# Designing a nanobody against a Ruminococcus DUF3781 protein

The target is a DUF3781 domain-containing protein from Ruminococcus, or possibly one domain of it.

Target sequence: MKDNIELLKHIDELHTTDMGELRIARNTGCAPANAVEFCREIITDCDAVITRRGKNFYALCGGIEITVNASSFTIITAHKHRENIDN

Starting nanobody, numbered sequentially along the chain: EVQLVESGGGLVQPGGSLRLSCAASGGTSRSNFMGWFRQAPGKEREFVAAIDTKSGSGAYADSVKGRFTISADNSKNTAYLQMNSLKPEDTAVYYCAKIRGGRWGDWGQGTLVTVSS

Here is the predicted structure of the unmutated complex.
């Protein structure tokens, strides 16, 4: 089964903690109140590459990598990845 | 706006088959994902199947695994749901959907499937 579609089955279950919202916002520049929505839009983007490694899905799109726990669908973090670190 | 038009619904006997189509037109979609949901009388809408049209990978609700197959034809912006071994409990209005704004946000008007002897 492809990892993209498996995560998509649970897109409405995505969530994070209060500290996760702050961490995602700090790392990506989005507003903390929008952290989960920001991640959903990246995960569902047509260019997103999603892989399962161990306990987590990793979604990469537009230089941002999002880590989602595969059991709870908690967004653990989001951060800029490689070539798009600054802008 | 994206318009989604379902077709292929109808009346079929238990054990029969139907193929649903969902044609997408208009608007611009940022997502590769198309899905099918269904709503039986008195119940909430439930997930049936979805496909990543880029990879061709599909996922299914447990209740339809092995009986339903989702596919897509990207040249026609169309997804298909092949429904085999139909049961009375598959009776529902079937809706096509696409991802918008990070959620299943674009919906068709639905096509009725009735499975009855």
């Amino acid at each position: 089964m492809k990892d993209n579609i498996e995560l998509l089955k649970h897109i409405d279950e995505l969530h994070t903690t209060d500290m996760g919202e702050l961490r995602i916002a700090r790392n990506t520049g989005c507003a903390p109140a929008n952290a989960v929505e920001f991640c959903r839009e990246i995960i569902t983007d047509c260019d997103a590459v999603i892989t399962r490694r161990g306990k987590n899905f990793y979604a990469l799109c537009g230089g941002i990598e999002i880590t989602v726990n595969a059991s709870s669908f908690t967004i653990i973090t989001a951060h800029k990845h490689r070539e798009n670190i600054d802008n | 706006e994206v318009q989604l038009v379902e077709s292929g619904g109808g009346l079929v006997q238990p054990g029969g088959s139907l193929r649903l189509s969902c044609a997408a037109s208009g608007g611009t979609s940022r997502s590769n994902f198309m899905g099918w949901f269904r709503q039986a009388p008195g119940k909430e809408r439930e997930f049936v199947a979805a496909i990543d049209t880029k990879s061709g990978s599909g996922a299914y609700a447990d209740s339809v695994k092995g009986r339903f197959t989702i596919s897509a034809d990207n040249s026609k912006n169309t997804a298909y749901l092949q429904m085999n071994s139909l049961k009375p409990e598959d009776t529902a209005v079937y809706y096509c959907a696409k991802i918008r704004g990070g959620r299943w946000g674009d919906w068709g008007q639905g096509t009725l499937v009735t499975v009855s002897s």

All structures and outcomes here come from computer prediction, not from measurement.

## Design 1: F33Y

Problem: Does F33Y, in the binder's CDR1, reduce its hold on the target?

Solution: No, the predicted hold becomes firmer. The starting nanobody has no reliable placement on the target. With Y33 it gains one, in which the ring rests against target I5, L8 and T44 and the tyrosine hydrogen-bonds to target N4. The added hydroxyl may help fix the ring's orientation on this partly hydrophobic patch. F33Y becomes the baseline.

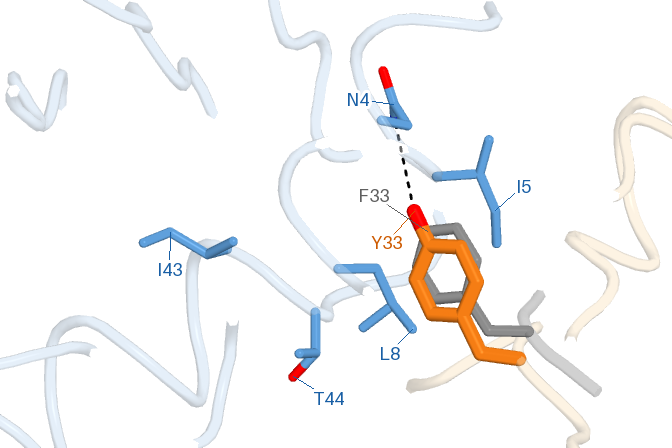
F33Y beside target N4, I5, L8, I43 and T44, with the old side chain in gray, the new one in orange and target residues in blue. In every panel, a dashed line is a polar contact in that particular model; only those that persist from model to model count as bonds in the text.

## Design 2: R30K/Y33W/D52A

Problem: What does R30K/Y33W/D52A, spanning CDR1 and CDR2, do to binding?

Solution: It weakens predicted binding, and the placement becomes uncertain. In the baseline, binder R30 forms salt bridges with target D45 and D47, while binder D52 only grazes target N4 and I5. Lysine keeps the charge but lacks arginine's broad hydrogen-bonding group, and tryptophan is bulkier than Y33 and has no hydroxyl. Any of the three changes could be responsible, and none is kept.

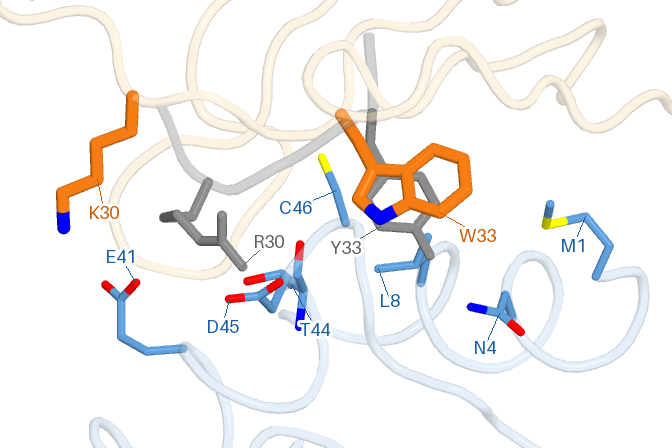
Y33W and R30K near target N4, L8, T44, D45 and C46.

## Design 3: D52H

Problem: How does D52H, in CDR2, look for binding?

Solution: Poor; predicted binding deteriorates. Binder D52 has only a faint contact with target N4 and I5, yet with histidine the complex no longer has a dependable arrangement. Perhaps the ring is too large for this spot. The baseline keeps D52.

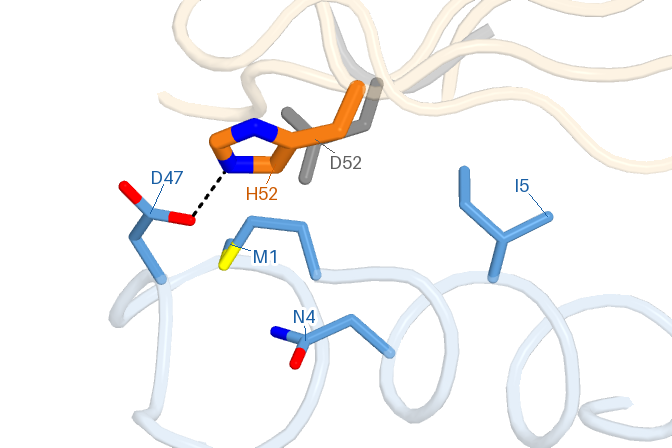
D52H near target M1, N4, I5 and D47.

## Design 4: T53P

Problem: Is T53P, in CDR2, expected to increase affinity for the target?

Solution: Yes, an increase is expected. Neither threonine nor proline touches the target consistently here, so contacts do not explain the gain. Proline restricts the backbone and may steady CDR2 in a useful shape. The baseline is now F33Y/T53P.

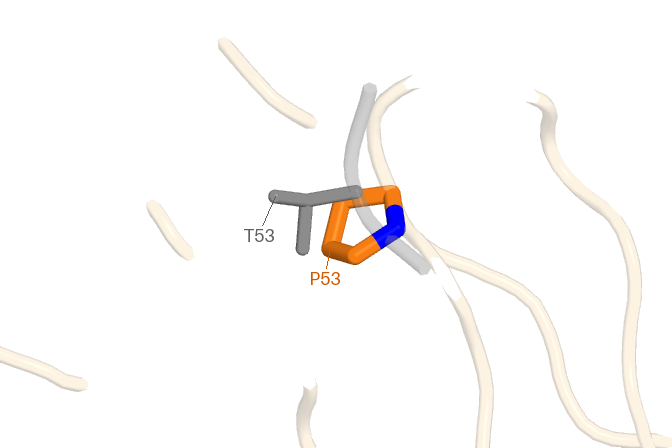
T53P, with no target residue close enough to be drawn.

## Design 5: Y33S/D52Y/G102L

Problem: How would Y33S/D52Y/G102L, one change in each CDR, alter the interaction?

Solution: It is predicted to weaken it greatly, leaving no trustworthy placement. Serine removes the binder's ring from target I5, L8 and T44. The other changes add bulk where the binder only brushes the target, with D52 beside target N4 and I5, and G102 beside target I11, R40, E41 and T44. Lost packing and crowding are both plausible causes. The baseline stands.

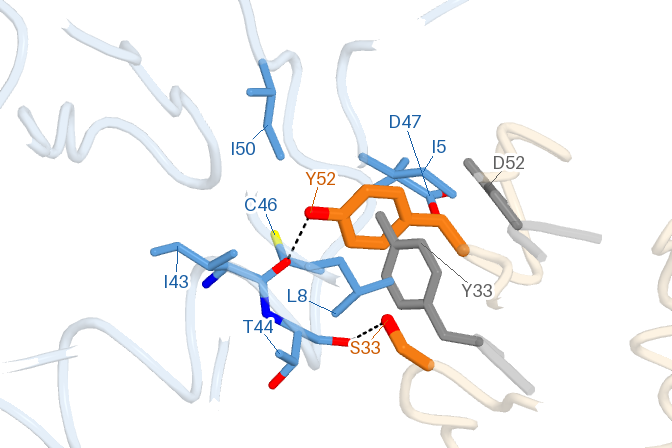
Y33S and D52Y near target I5, L8, T44, C46 and D47.

## Design 6: I51V/D52N/K54N

Problem: Does I51V/D52N/K54N, all in CDR2, bind less well than the baseline?

Solution: No, it is predicted to bind far better. Where binder D52 made only glancing contact, N52 hydrogen-bonds to target D3 and to the backbone of target C46, and also packs against C46. Binder N54 hydrogen-bonds to target D47, replacing the lysine's salt bridge to D47 and its bond to the C46 backbone. Binder V51, like the isoleucine before it, just skims target I5.

CDR1 rearranges its contacts too. Binder N32 gains hydrogen bonds to the backbone of target T44 and C46 and packs on C46. Binder S31 loses its bond to T44, and binder R30 loses its packing on D45 and its backbone bond to C46.

Neutral amides plausibly suit these acidic target loops, since asparagine can donate hydrogen bonds where aspartate would be repelled. The credit belongs to the three changes as a group, and all join the baseline.

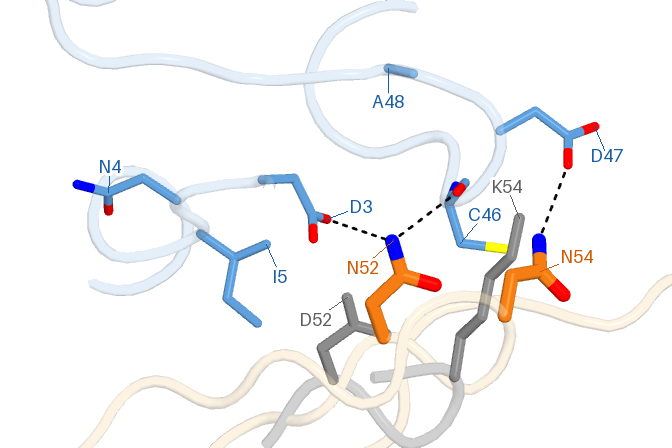
D52N and K54N near target D3, N4, I5, C46 and D47.

## Design 7: G102K

Problem: Does G102K, in CDR3, loosen the binder's hold?

Solution: Yes, the predicted hold is greatly reduced. Glycine lies lightly against the target's helical surface. Lysine packs against target E37, R40 and E41, and the backbone of binder G101 gains a hydrogen bond to target T44. These added contacts do not explain the loss. The lysine forms no salt bridge, and the loop may need glycine's small size or flexibility. G102 stays.

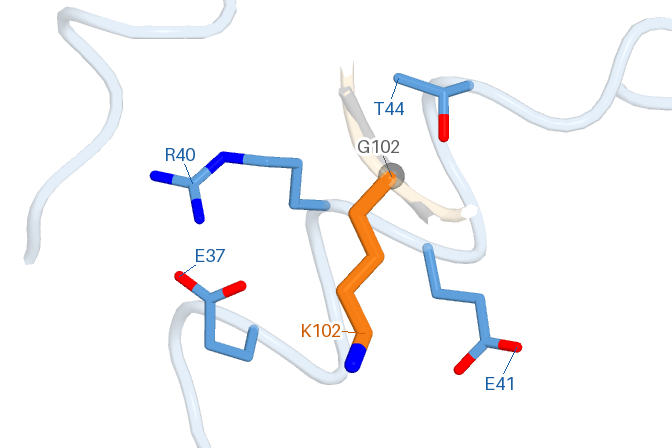
G102K beside target E37, R40, E41 and T44.

## Design 8: N52I

Problem: What does N52I, in CDR2, do to binding?

Solution: It sharply weakens predicted binding, and the binder has no convincing position. Isoleucine is close to asparagine in size, but its side chain cannot hydrogen-bond to target D3 or the C46 backbone. This single change suggests that those polar contacts matter. N52 stays.

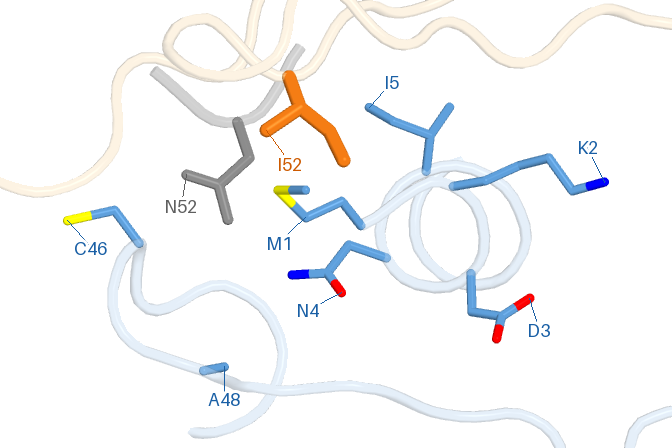
N52I near target D3, N4, I5 and C46.

## Design 9: W104V

Problem: How does W104V, in CDR3, look for binding?

Solution: Very poor; predicted binding falls steeply and the placement becomes unreliable. Binder W104 makes only light contact with target L8 and I11, which hardly accounts for such a loss. Its large ring may support the shape of CDR3 in a way that valine cannot. The change is dropped.

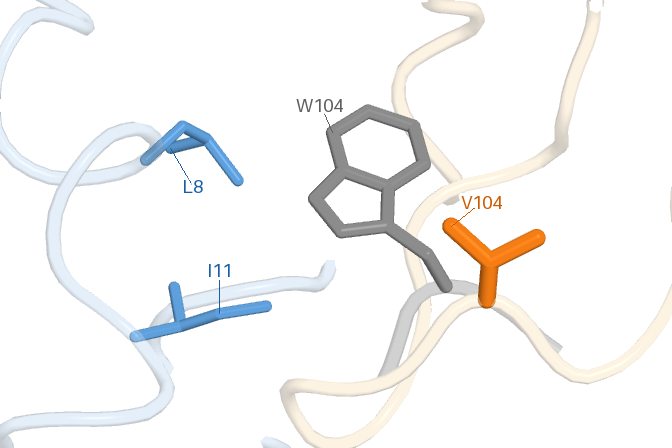
W104V laid onto the earlier design's pose, near target L8 and I11.

## Design 10: P53Y/G58A/W104Y

Problem: Is P53Y/G58A/W104Y, across CDR2 and CDR3, expected to increase affinity?

Solution: No; a large decrease is expected. In the current baseline binder P53 packs on target C46, and tyrosine loses that contact. Binder A58 still grazes target I5 but no longer E6. Binder Y104 packs on target I11 and hydrogen-bonds to the backbone of target L8, while binder N52 gains a bond to target D47.

Meanwhile, binder R30 loses its salt bridge to target D47, and binder N32 loses both bonds to the target's T44 and C46 backbone. Those losses may outweigh the gains, though they cannot be traced to one change. None is kept.

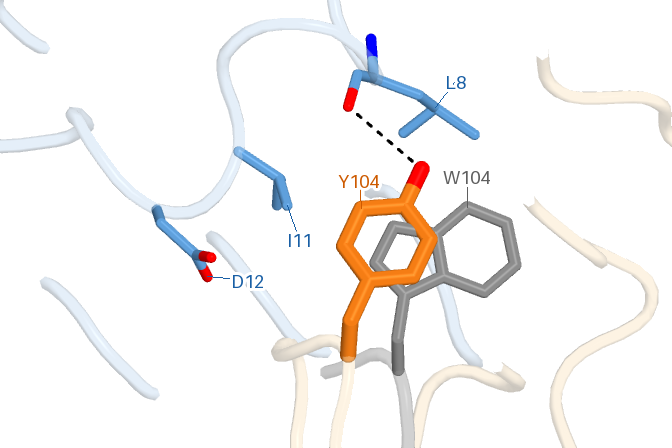
W104Y beside target L8, I11 and D12.

## Design 11: W104M

Problem: How would W104M, in CDR3, change the interaction?

Solution: It would weaken it greatly, according to the prediction, with no reliable placement remaining. Methionine is longer and more flexible than valine, yet it also fails to replace the binder's tryptophan near target L8 and I11. Hydrophobic character alone seems insufficient, and the broad, rigid ring may be what counts. W104 stays.

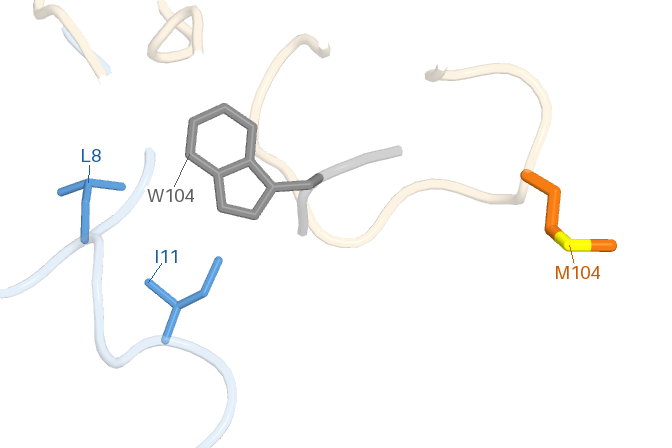
W104M laid onto the earlier design's pose, near target L8 and I11.

## Design 12: S31A/Y33L/R103S

Problem: Does S31A/Y33L/R103S, in CDR1 and CDR3, bind less well than the baseline?

Solution: Yes, far less well in the prediction, which finds no clear arrangement. Binder S31 only brushes target C46, but the other two positions do more. Binder Y33 now packs against target I5, L8, T44, D45 and C46, a surface that leucine may cover poorly. Binder R103 forms salt bridges with target D12 and E37, despite lying against the like-charged target R40, and serine cannot make them. The individual costs are unknown, and the baseline is unchanged.

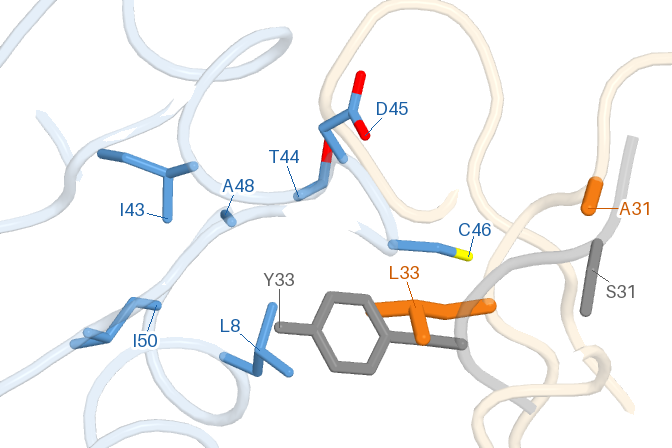
Y33L and S31A near target L8, T44, D45 and C46.

## Design 13: G102L

Problem: Does G102L on its own, in CDR3, reduce the binder's hold?

Solution: Yes, the predicted hold is much weaker, and the placement is uncertain. Leucine brings hydrophobic bulk to where glycine skims target I11, R40, E41 and T44, a mostly polar patch. Since lysine also fared badly, the trouble may lie in adding a side chain at all. G102 stays.

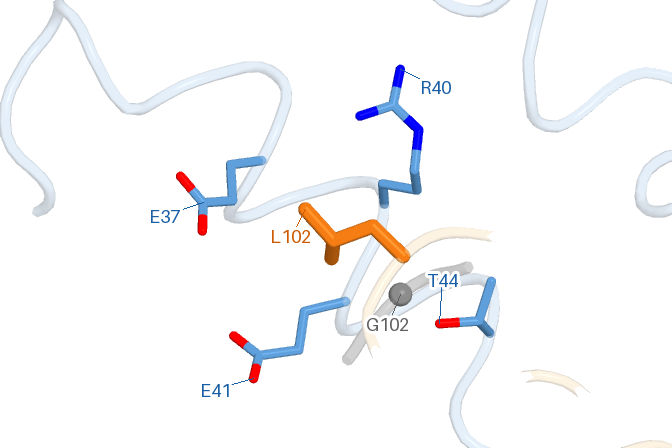
G102L beside target E37, R40, E41 and T44.

## Design 14: S57P/A59L/G102P

Problem: What does S57P/A59L/G102P, in CDR2 and CDR3, do to binding?

Solution: It severely weakens predicted binding, and no credible placement emerges. Binder S57 hydrogen-bonds to both the side chain and backbone of target D3, and proline has no hydrogen to donate. Binder A59 sits against target I5, E6 and K9, where leucine may not fit. Proline at binder position 102 replaces the most flexible residue with the most constrained. Any of these could contribute, and all are discarded.

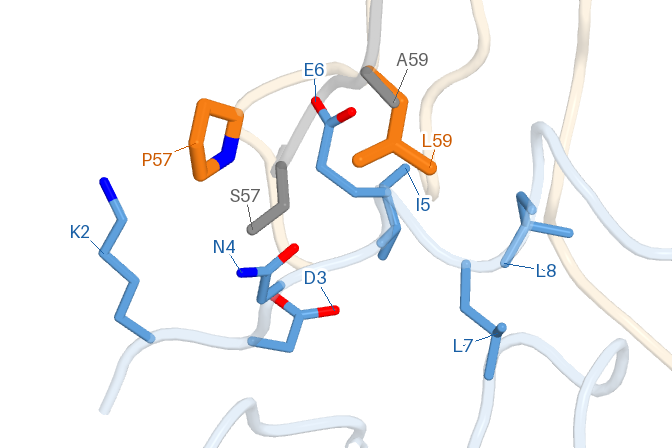
A59L and S57P laid onto the earlier design's pose, near target D3, I5 and E6.

## Design 15: Y33F/N54D/G58L

Problem: How does Y33F/N54D/G58L, in CDR1 and CDR2, look for binding?

Solution: Very poor; predicted binding deteriorates badly, and the binder's position is in doubt. Y33F undoes the gainful change of design 1. N54D puts a negative charge where the binder hydrogen-bonds to target D47, inviting repulsion. G58L adds bulk close to target I5 and E6. Their effects cannot be separated, and the baseline stands.

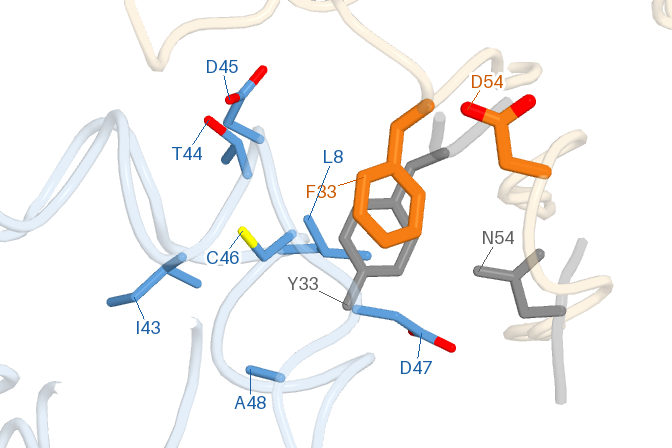
Y33F and N54D near target L8, T44, C46 and D47.

## Design 16: G102R

Problem: Is G102R, in CDR3, expected to increase affinity?

Solution: No; a decrease is expected, though a smaller one than with lysine or leucine. Arginine packs on target E37, R40 and E41 and forms a salt bridge with E37. Binder K65 gains a salt bridge to target E6, and the binder's G101 backbone bonds to target T44. The salt bridges may partly offset the cost of replacing glycine, but G102 stays.

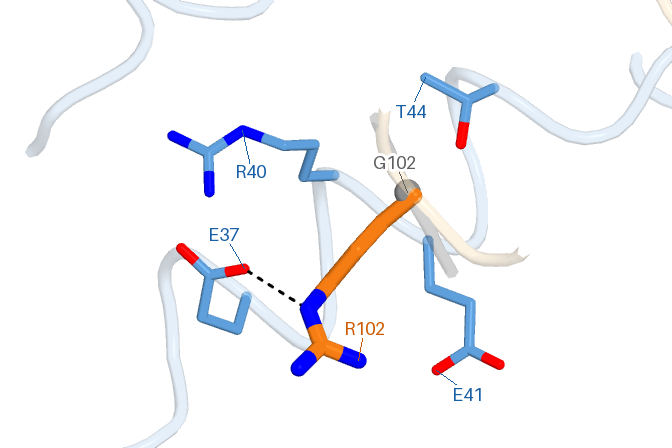
G102R beside target E37, R40, E41 and T44.

## What this target wants from a binder

The best is design 6, which carries F33Y/I51V/D52N/T53P/K54N. It has a confidently modelled interface and is predicted to bind far better than the starting nanobody.

Final sequence: EVQLVESGGGLVQPGGSLRLSCAASGGTSRSNYMGWFRQAPGKEREFVAAVNPNSGSGAYADSVKGRFTISADNSKNTAYLQMNSLKPEDTAVYYCAKIRGGRWGDWGQGTLVTVSS

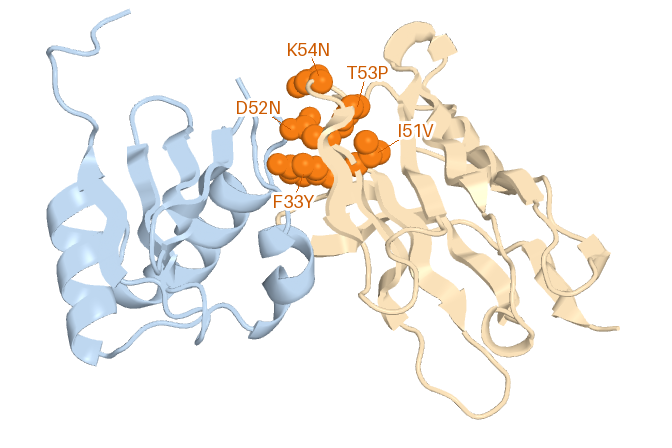
The whole final complex, with the target in pale blue, the binder in pale orange and the side chains that differ from the start as orange spheres.

The predictions favor a tyrosine at binder position 33, lying across target I5, L8 and T44 to C46. Around the target's acidic loops, they favor neutral hydrogen-bonding side chains. Binder N52, S55 and S57 meet target D3, binder N54 meets target D47, and binder N32 and N52 bond to the backbone of target C46. Proline is favored at binder position 53, where it packs on C46.

Charged pairs complete the modelled interface, although none is tested alone. Binder R30 pairs with target D45 and D47, binder R103 with target D12 and E37, and the binder's framework D62 with target K9. Binder F47 and A59 also pack on K9, and binder I99 on target T44.

In CDR3, the predictions favor glycine at 102 and tryptophan at 104, even though both touch the target only lightly. They argue against long or bulky side chains at 102, smaller aliphatic ones at 104, and histidine or isoleucine at 52. Extra contacts are not enough when they come at the price of these residues.